Substitutions in a minibinder against a Cereibacter glyoxalase family protein

Our target is a glyoxalase family protein from Cereibacter: MIDQCSLHVTDLERSRCFYDAALGRLGIPTGRAARSGVHWVGDGVEAFSINEIRSGRNARQVREAHLAFVARSRPAVDAFHAAALRAGGRNDREPGLRPEYHPNYYAALVLDPDGHRIEAVCHTPD

The starting minibinder, our first reference: MYLSVRLEKEDEKGNPFELTLLAKKEDDDYELVAYLVEAENGEISISLEEAKKLWEEYKKENQ

Structure prediction before any mutation:
Amino acid sequence: MIDQCSLHVTDLERSRCFYDAALGRLGIPTGRAARSGVHWVGDGVEAFSINEIRSGRNARQVREAHLAFVARSRPAVDAFHAAALRAGGRNDREPGLRPEYHPNYYAALVLDPDGHRIEAVCHTPD
Amino acid sequence: MYLSVRLEKEDEKGNPFELTLLAKKEDDDYELVAYLVEAENGEISISLEEAKKLWEEYKKENQ
Repeated sequence: MIDQCSLHVTDLERSRCFYDAALGRLGIPTGRAARSGVHWVGDGVEAFSINEIRSGRNARQVREAHLAFVARSRPAVDAFHAAALRAGGRNDREPGLRPEYHPNYYAALVLDPDGHRIEAVCHTPD
Repeated sequence: MYLSVRLEKEDEKGNPFELTLLAKKEDDDYELVAYLVEAENGEISISLEEAKKLWEEYKKENQ
């Protein structure tokens, strides 16, 4: 049984560099190359992976994803956002409170090189 | 140790989306650490609070 959290990307090395930089700030180790892509988190169970698009017919899957990670602190959210921008991402929402969800909901959103929305969220008032 | 669960859901208008929940084992339970929403209709998105609610419902129904 393989349950995967994965995204399709158009340039594997570009996206690997992006995710290494951004997820590293959340304490996630450098991604490991695998047969069909790159994966982060979980030895023996792939938790998050990227795979290069094999056909243009899959472009709609690339366009419409929102991926969110739990961050341990507000400084980690800030560092995630800055690192993602330096590594080829685009700003979607600067780090800040989202009190419409919860008084301590602190999050940032970026777009990865393929336009996927990537979020880091801290729920504690740290 | 991680567990990933994929659920098929619909929004209020009946538009389908796929939700993948990623949890990490903490002692005797699994804590949600990430989630992925995929949809053809574009901007379907849910908050971490809603994702946590769905994760807890999944655990309850599968115990």

Every structure and outcome here is a computed prediction, not a laboratory measurement.

Trial 1. We begin with S4T+S45P+W55F. In the binder, S4 on the first strand rests against target D3, loop residue S45 hydrogen-bonds to target H66, and W55 in the helix has no stable contact. The predicted affinity shows a large decline from the reference. T4 shifts to target Q4, P45 gives up the hydrogen bond, and F55 stays out of contact. Proline may distort the loop, or the smaller ring may loosen the binder's fold, but we cannot separate the three substitutions.

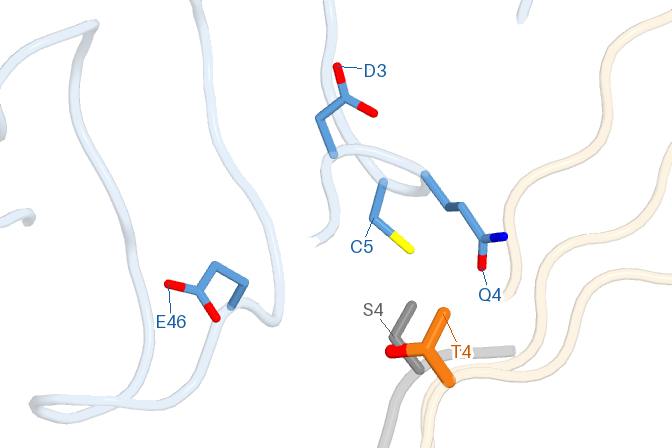
S4T beside target D3, Q4, C5 and E46, with the old side chain gray, the new one orange and target residues blue. Throughout, dashed lines are the polar contacts of just the one model drawn; only those that persist from model to model count as bonds in the text.

Trial 2. L36D changes a leucine on the binder's third strand that packs against target C5, L7 and L67. The binder with L36D is predicted to underperform the reference by a wide margin. It can no longer be placed reliably on the target. The likely reason is that a short, charged side chain gives up nonpolar packing and is costly to remove from water.

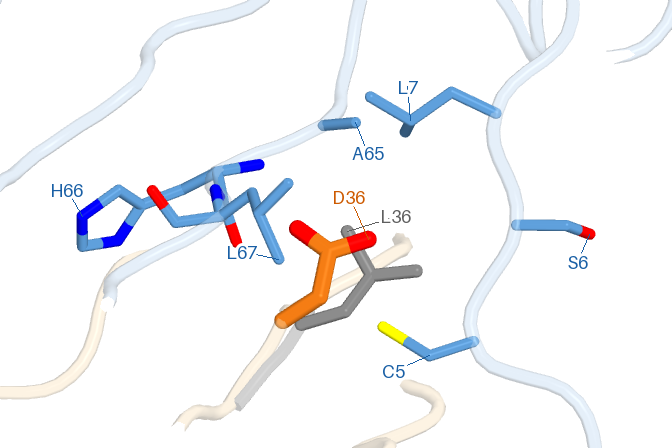
L36D, laid onto the reference's pose, among target C5, L7 and L67.

Trial 3. In S4T+L48Y, the binder's original serine touches target D3, and its helix leucine lies against target V70, Y105, V121 and H123. For this variant, predicted binding is stronger than that of the reference, and we carry both substitutions forward. T4 touches target D3 and Q4. Y48 keeps the leucine's partners and adds a hydrogen bond to target H123 and a backbone hydrogen bond to target Y105. Tyrosine plausibly suits a patch that mixes nonpolar and polar groups, though T4 may share the credit.

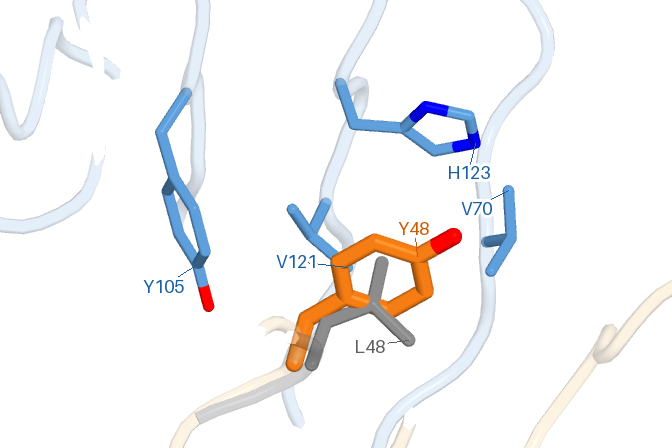
L48Y with target V70, Y105, V121 and H123.

Trial 4. Next is Y2I+Y58L. Binder Y2, on the first strand, lies against target G42 and V45, while Y58 in the helix has no lasting contact. According to the model, the pair greatly decreases binding. I2 touches target V41 and A47 instead, L58 remains unengaged, and binder Y35 loses its packing against target H66. A flat ring may fit better over the target's glycine, or Y58 may support the binder's own fold.

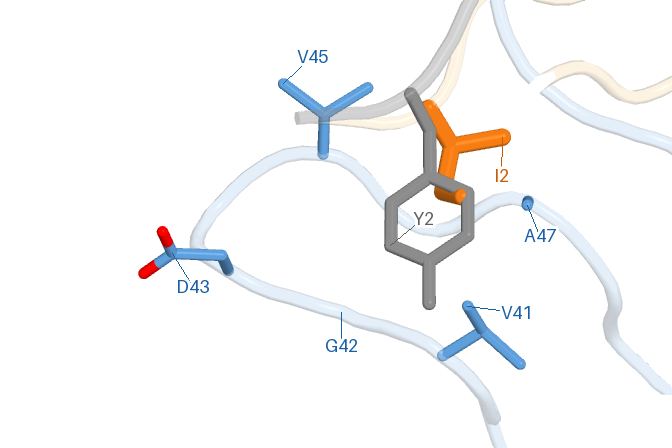
Y2I near target V41, G42, V45 and A47.

Trial 5. E49T replaces a glutamate in the binder's helix that hydrogen-bonds to target H102 and packs against it and target Y105. Predicted binding by this variant surpasses that of the reference, so it becomes our new reference. Yet T49 only grazes target Y101, H102 and Y105, and the contacts do not explain the gain. Perhaps holding a flexible, charged side chain against these rings costs more than its hydrogen bond returns.

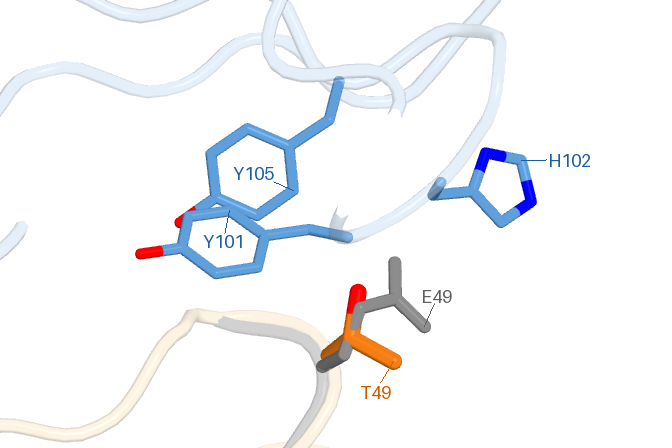
E49T beside target Y101, H102 and Y105.

Trial 6. Now take S47P+K52L. Binder S47, in the loop before the helix, leans on target Y101 and Y105, and K52 in the helix has no regular partner on the target. With both substitutions in place, the binder appears to match the reference in predicted binding, and we keep neither. P47 touches the same tyrosines, and L52 finds no partner. Binder S45 loses its hydrogen bond to target H66, which suggests that this bond is dispensable.

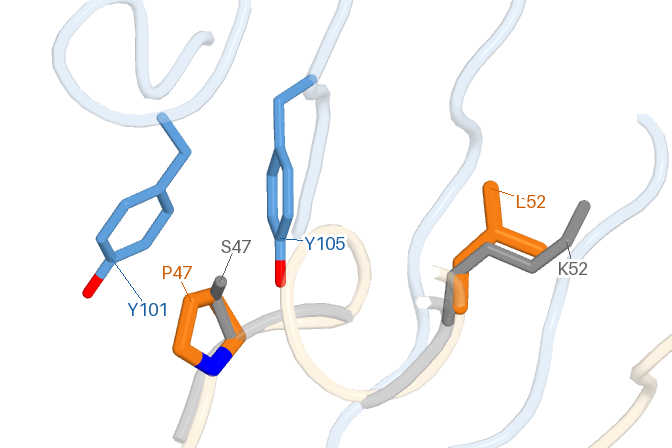
S47P+K52L with target Y101 and Y105.

Trial 7. A34R+Y48F alters two parts of the binder. A34 on the third strand touches target F69, while Y48 covers target V70, Y105, V121 and H123. Computed affinity declines sharply from the reference. R34 gains a salt bridge to target E46 and a hydrogen bond to the backbone of target A47, but binder T20 and L22 lose their packing on target C5 and A47. F48 keeps its packing and loses the hydrogen bond to target H123. Crowding by arginine, the missing hydroxyl or both could be responsible. Notice that a new salt bridge does not guarantee a gain.

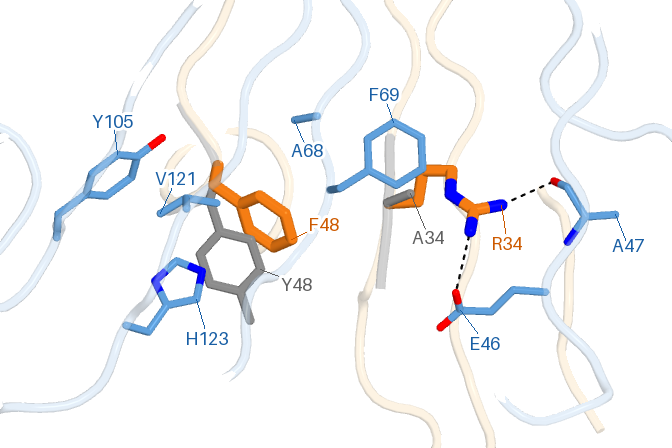
A34R+Y48F with target E46, A47, F69, Y105, V121 and H123.

Trial 8. A39G removes a methyl group at the end of the binder's third strand, where alanine only brushes target R63. The binder with A39G is expected to bind about as well as the reference, which stays unchanged. Glycine makes the same faint contact, so the methyl group probably contributes little.

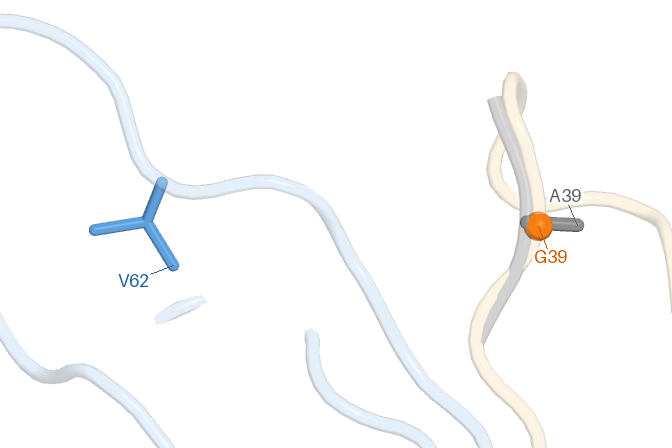
A39G near target V62.

Trial 9. L32W enlarges a residue at the other end of that strand, where leucine makes only glancing contact with target V70. Here the modelled binding is far weaker than that of the reference. No dependable arrangement of the complex emerges, so we have no new contacts to interpret. Tryptophan may be too bulky here, disturbing either the binder's fold or the neighboring strand pairing.

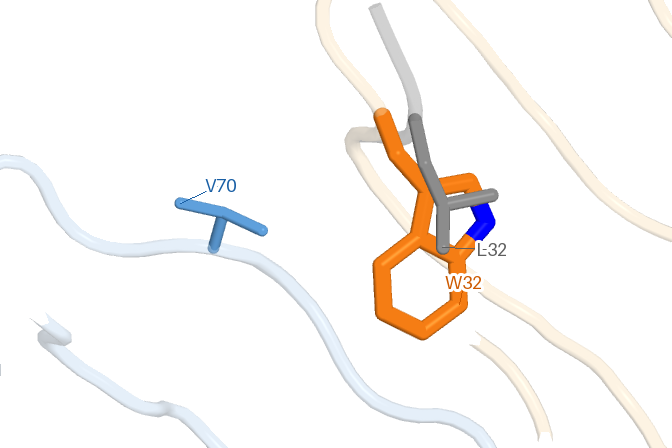
L32W near target V70.

Trial 10. L36E returns us to the binder leucine that, in the current reference, sits against target C5 and L67. According to the model, this substitution decreases binding severely. E36 still touches both residues and adds a hydrogen bond to the backbone of target S6. As with aspartate, the likely problem is a charge in nonpolar surroundings, a cost the new bond seems unable to repay.

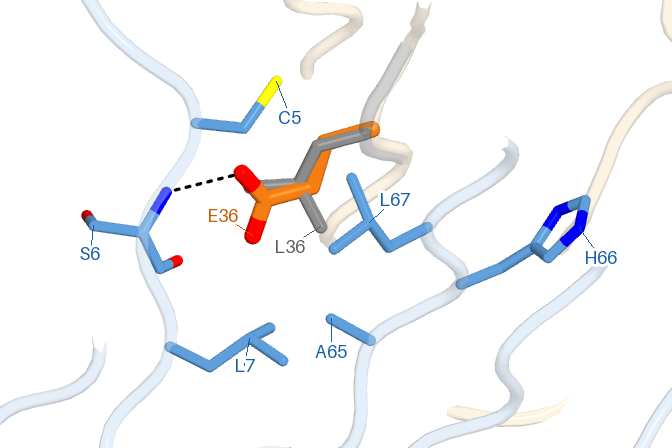
L36E among target C5, S6, L7 and L67.

Trial 11. L36I+Y48S changes that same leucine, against target C5 and L67, along with the binder tyrosine lying on target V70, Y105, V121 and H123. Predicted binding by this variant trails that of the reference. I36 keeps the leucine's partners and adds target F48. Binder S48 still hydrogen-bonds to target Y105 and H123, but no longer packs against V70 or H123. Losing the ring is the more obvious explanation, although isoleucine is not tested alone.

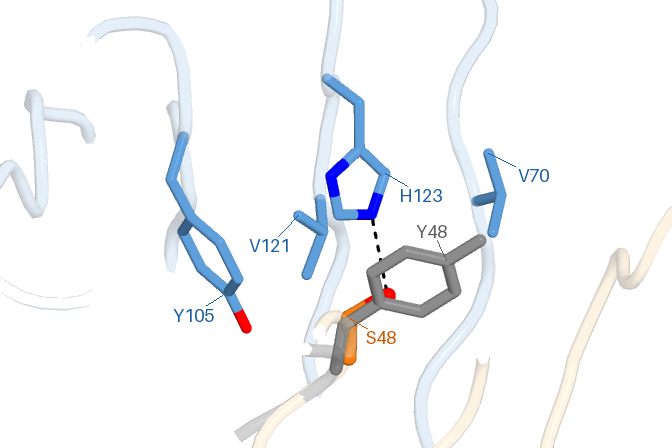
Y48S with target V70, Y105, V121 and H123.

Trial 12. Consider L22K+E40T. Binder L22, on the second strand, touches target A47, and loop residue E40 has no consistent contact. With these in place, the binder is predicted to underperform the reference. K22 reaches target C5 and A47, T40 skims target R63, and binder G42 loses a backbone hydrogen bond to target R117. Lysine's charge may be poorly suited to those nonpolar neighbors, and removing an acid near target R63 could also matter.

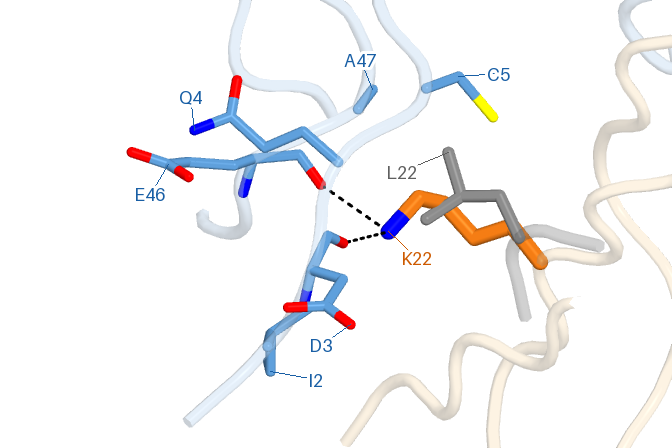
L22K near target C5, E46 and A47.

Trial 13. In L36N+V37L+E40Q, the binder's L36 starts against target C5 and L67, its V37 pairs backbone to backbone with target H66, and its E40 has no settled contact. The affinity prediction is a steep drop from the reference. The binder's position on the target becomes uncertain. A polar residue at position 36 is the natural suspect, given aspartate and glutamate, but the other substitutions may contribute.

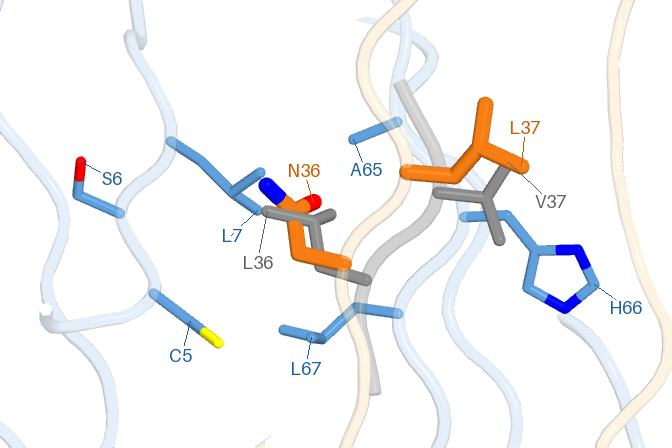
L36N+V37L with target C5, L7, H66 and L67.

Trial 14. We turn to T4E+V37M+T49E. Binder T4 packs against target D3 and Q4 and hydrogen-bonds to the D3 backbone. Binder V37 pairs with target H66, and T49 lightly touches target Y101, H102 and Y105. The binder with these substitutions falls far short of the reference in computed binding. E4 bonds to the backbone of target Q4 and C5, M37 keeps the pairing, and E49 regains its bond to target H102. Meanwhile, binder Y35 and S45 lose packing on target H66. Undoing E49T probably accounts for some of the loss, and a glutamate near target D3 may add repulsion.

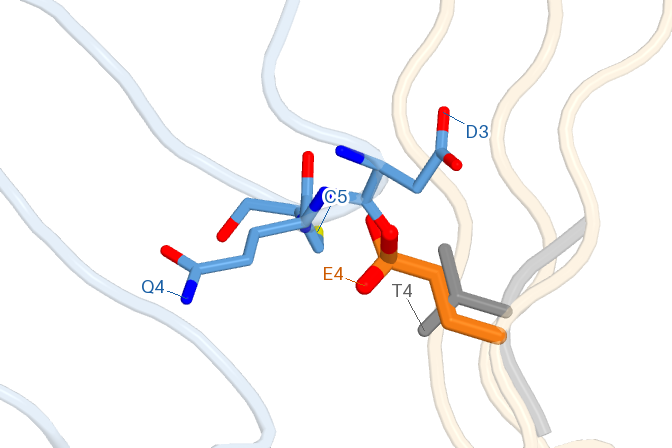
T4E beside target D3, Q4 and C5.

Trial 15. M1S+A39W+S45T touches three sites. Binder M1 and A39 scarcely reach target D43 and R63, respectively, while S45 packs against target H66 and hydrogen-bonds to it. This variant's predicted binding is stronger than that of the reference, and all three substitutions go forward. W39 pairs with the backbone of target E64 and lies across E64, A65 and H66, and binder E40 now packs against target R63. S1 remains marginal, and T45 only brushes target Y101. Tryptophan plausibly secures the end of the paired strands, though no variant isolates its effect.

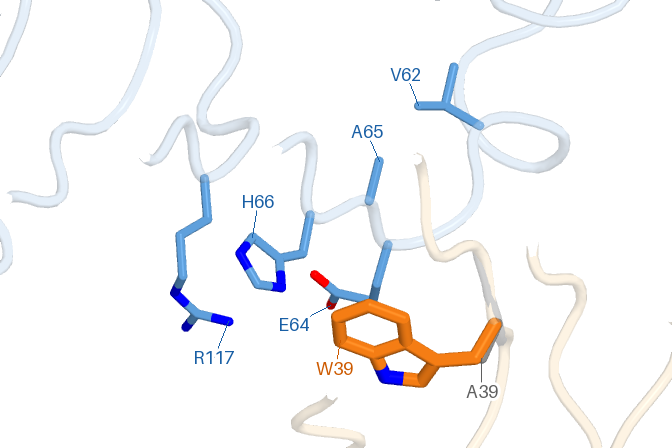
A39W with target V62, E64, A65, H66 and R117.

Trial 16. E18T+A23G+E26V lies entirely on the binder's second strand. E18 forms a salt bridge with target R63, and the other two have no persistent target contact. According to the model, binding is essentially unaffected, so the reference stays. T18 hardly reaches target R63, and G23 and V26 remain out of contact. The salt bridge may be worth little, as is common where water competes for the charges.

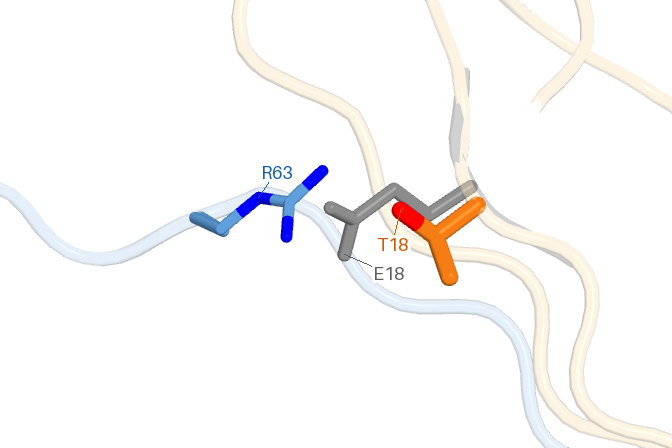
E18T beside target R63.

The best design is therefore the one from trial 15. It carries M1S+S4T+A39W+S45T+L48Y+E49T, has a confidently modelled interface, and is predicted to bind far better than the starting design.

Its sequence is: SYLTVRLEKEDEKGNPFELTLLAKKEDDDYELVAYLVEWENGEITISYTEAKKLWEEYKKENQ

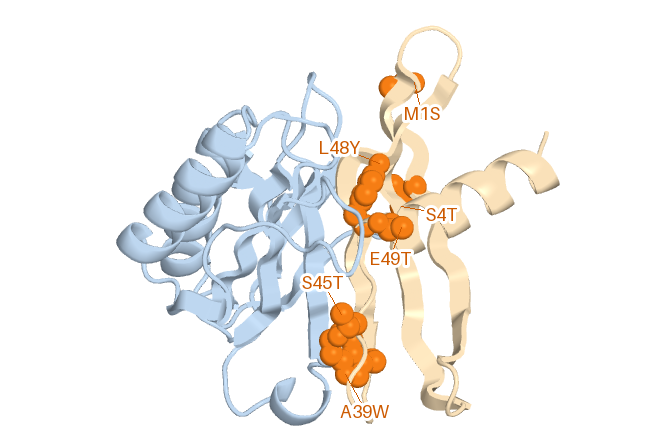
The whole final complex, with the target pale blue, the binder pale orange and side chains that differ from the start as orange spheres.

So what does this target want from a binder? The predictions favor a strand that pairs with the target's own, with binder positions 33, 35, 37 and 39 bonding through the backbone to target V70, A68, H66 and E64. Along that strand, they favor a nonpolar leucine at 36 against target C5 and L67, a small residue at 34 against target F69, and tryptophan at 39. In the binder's helix, they favor tyrosine at 48, offering both a ring and a hydroxyl to the patch of target V70, Y105, V121 and H123, and threonine over glutamate at 49. The preferences at 34, 39 and 48 are less certain because they come from combined substitutions.

The clearest things to avoid in the binder are an acidic residue at 36 and tryptophan at 32. More tentatively, the predictions favor keeping tyrosine at 2 and leucine at 22. Above all, they favor preserving the strand pairing and nonpolar packing over adding a hydrogen bond or salt bridge at their expense.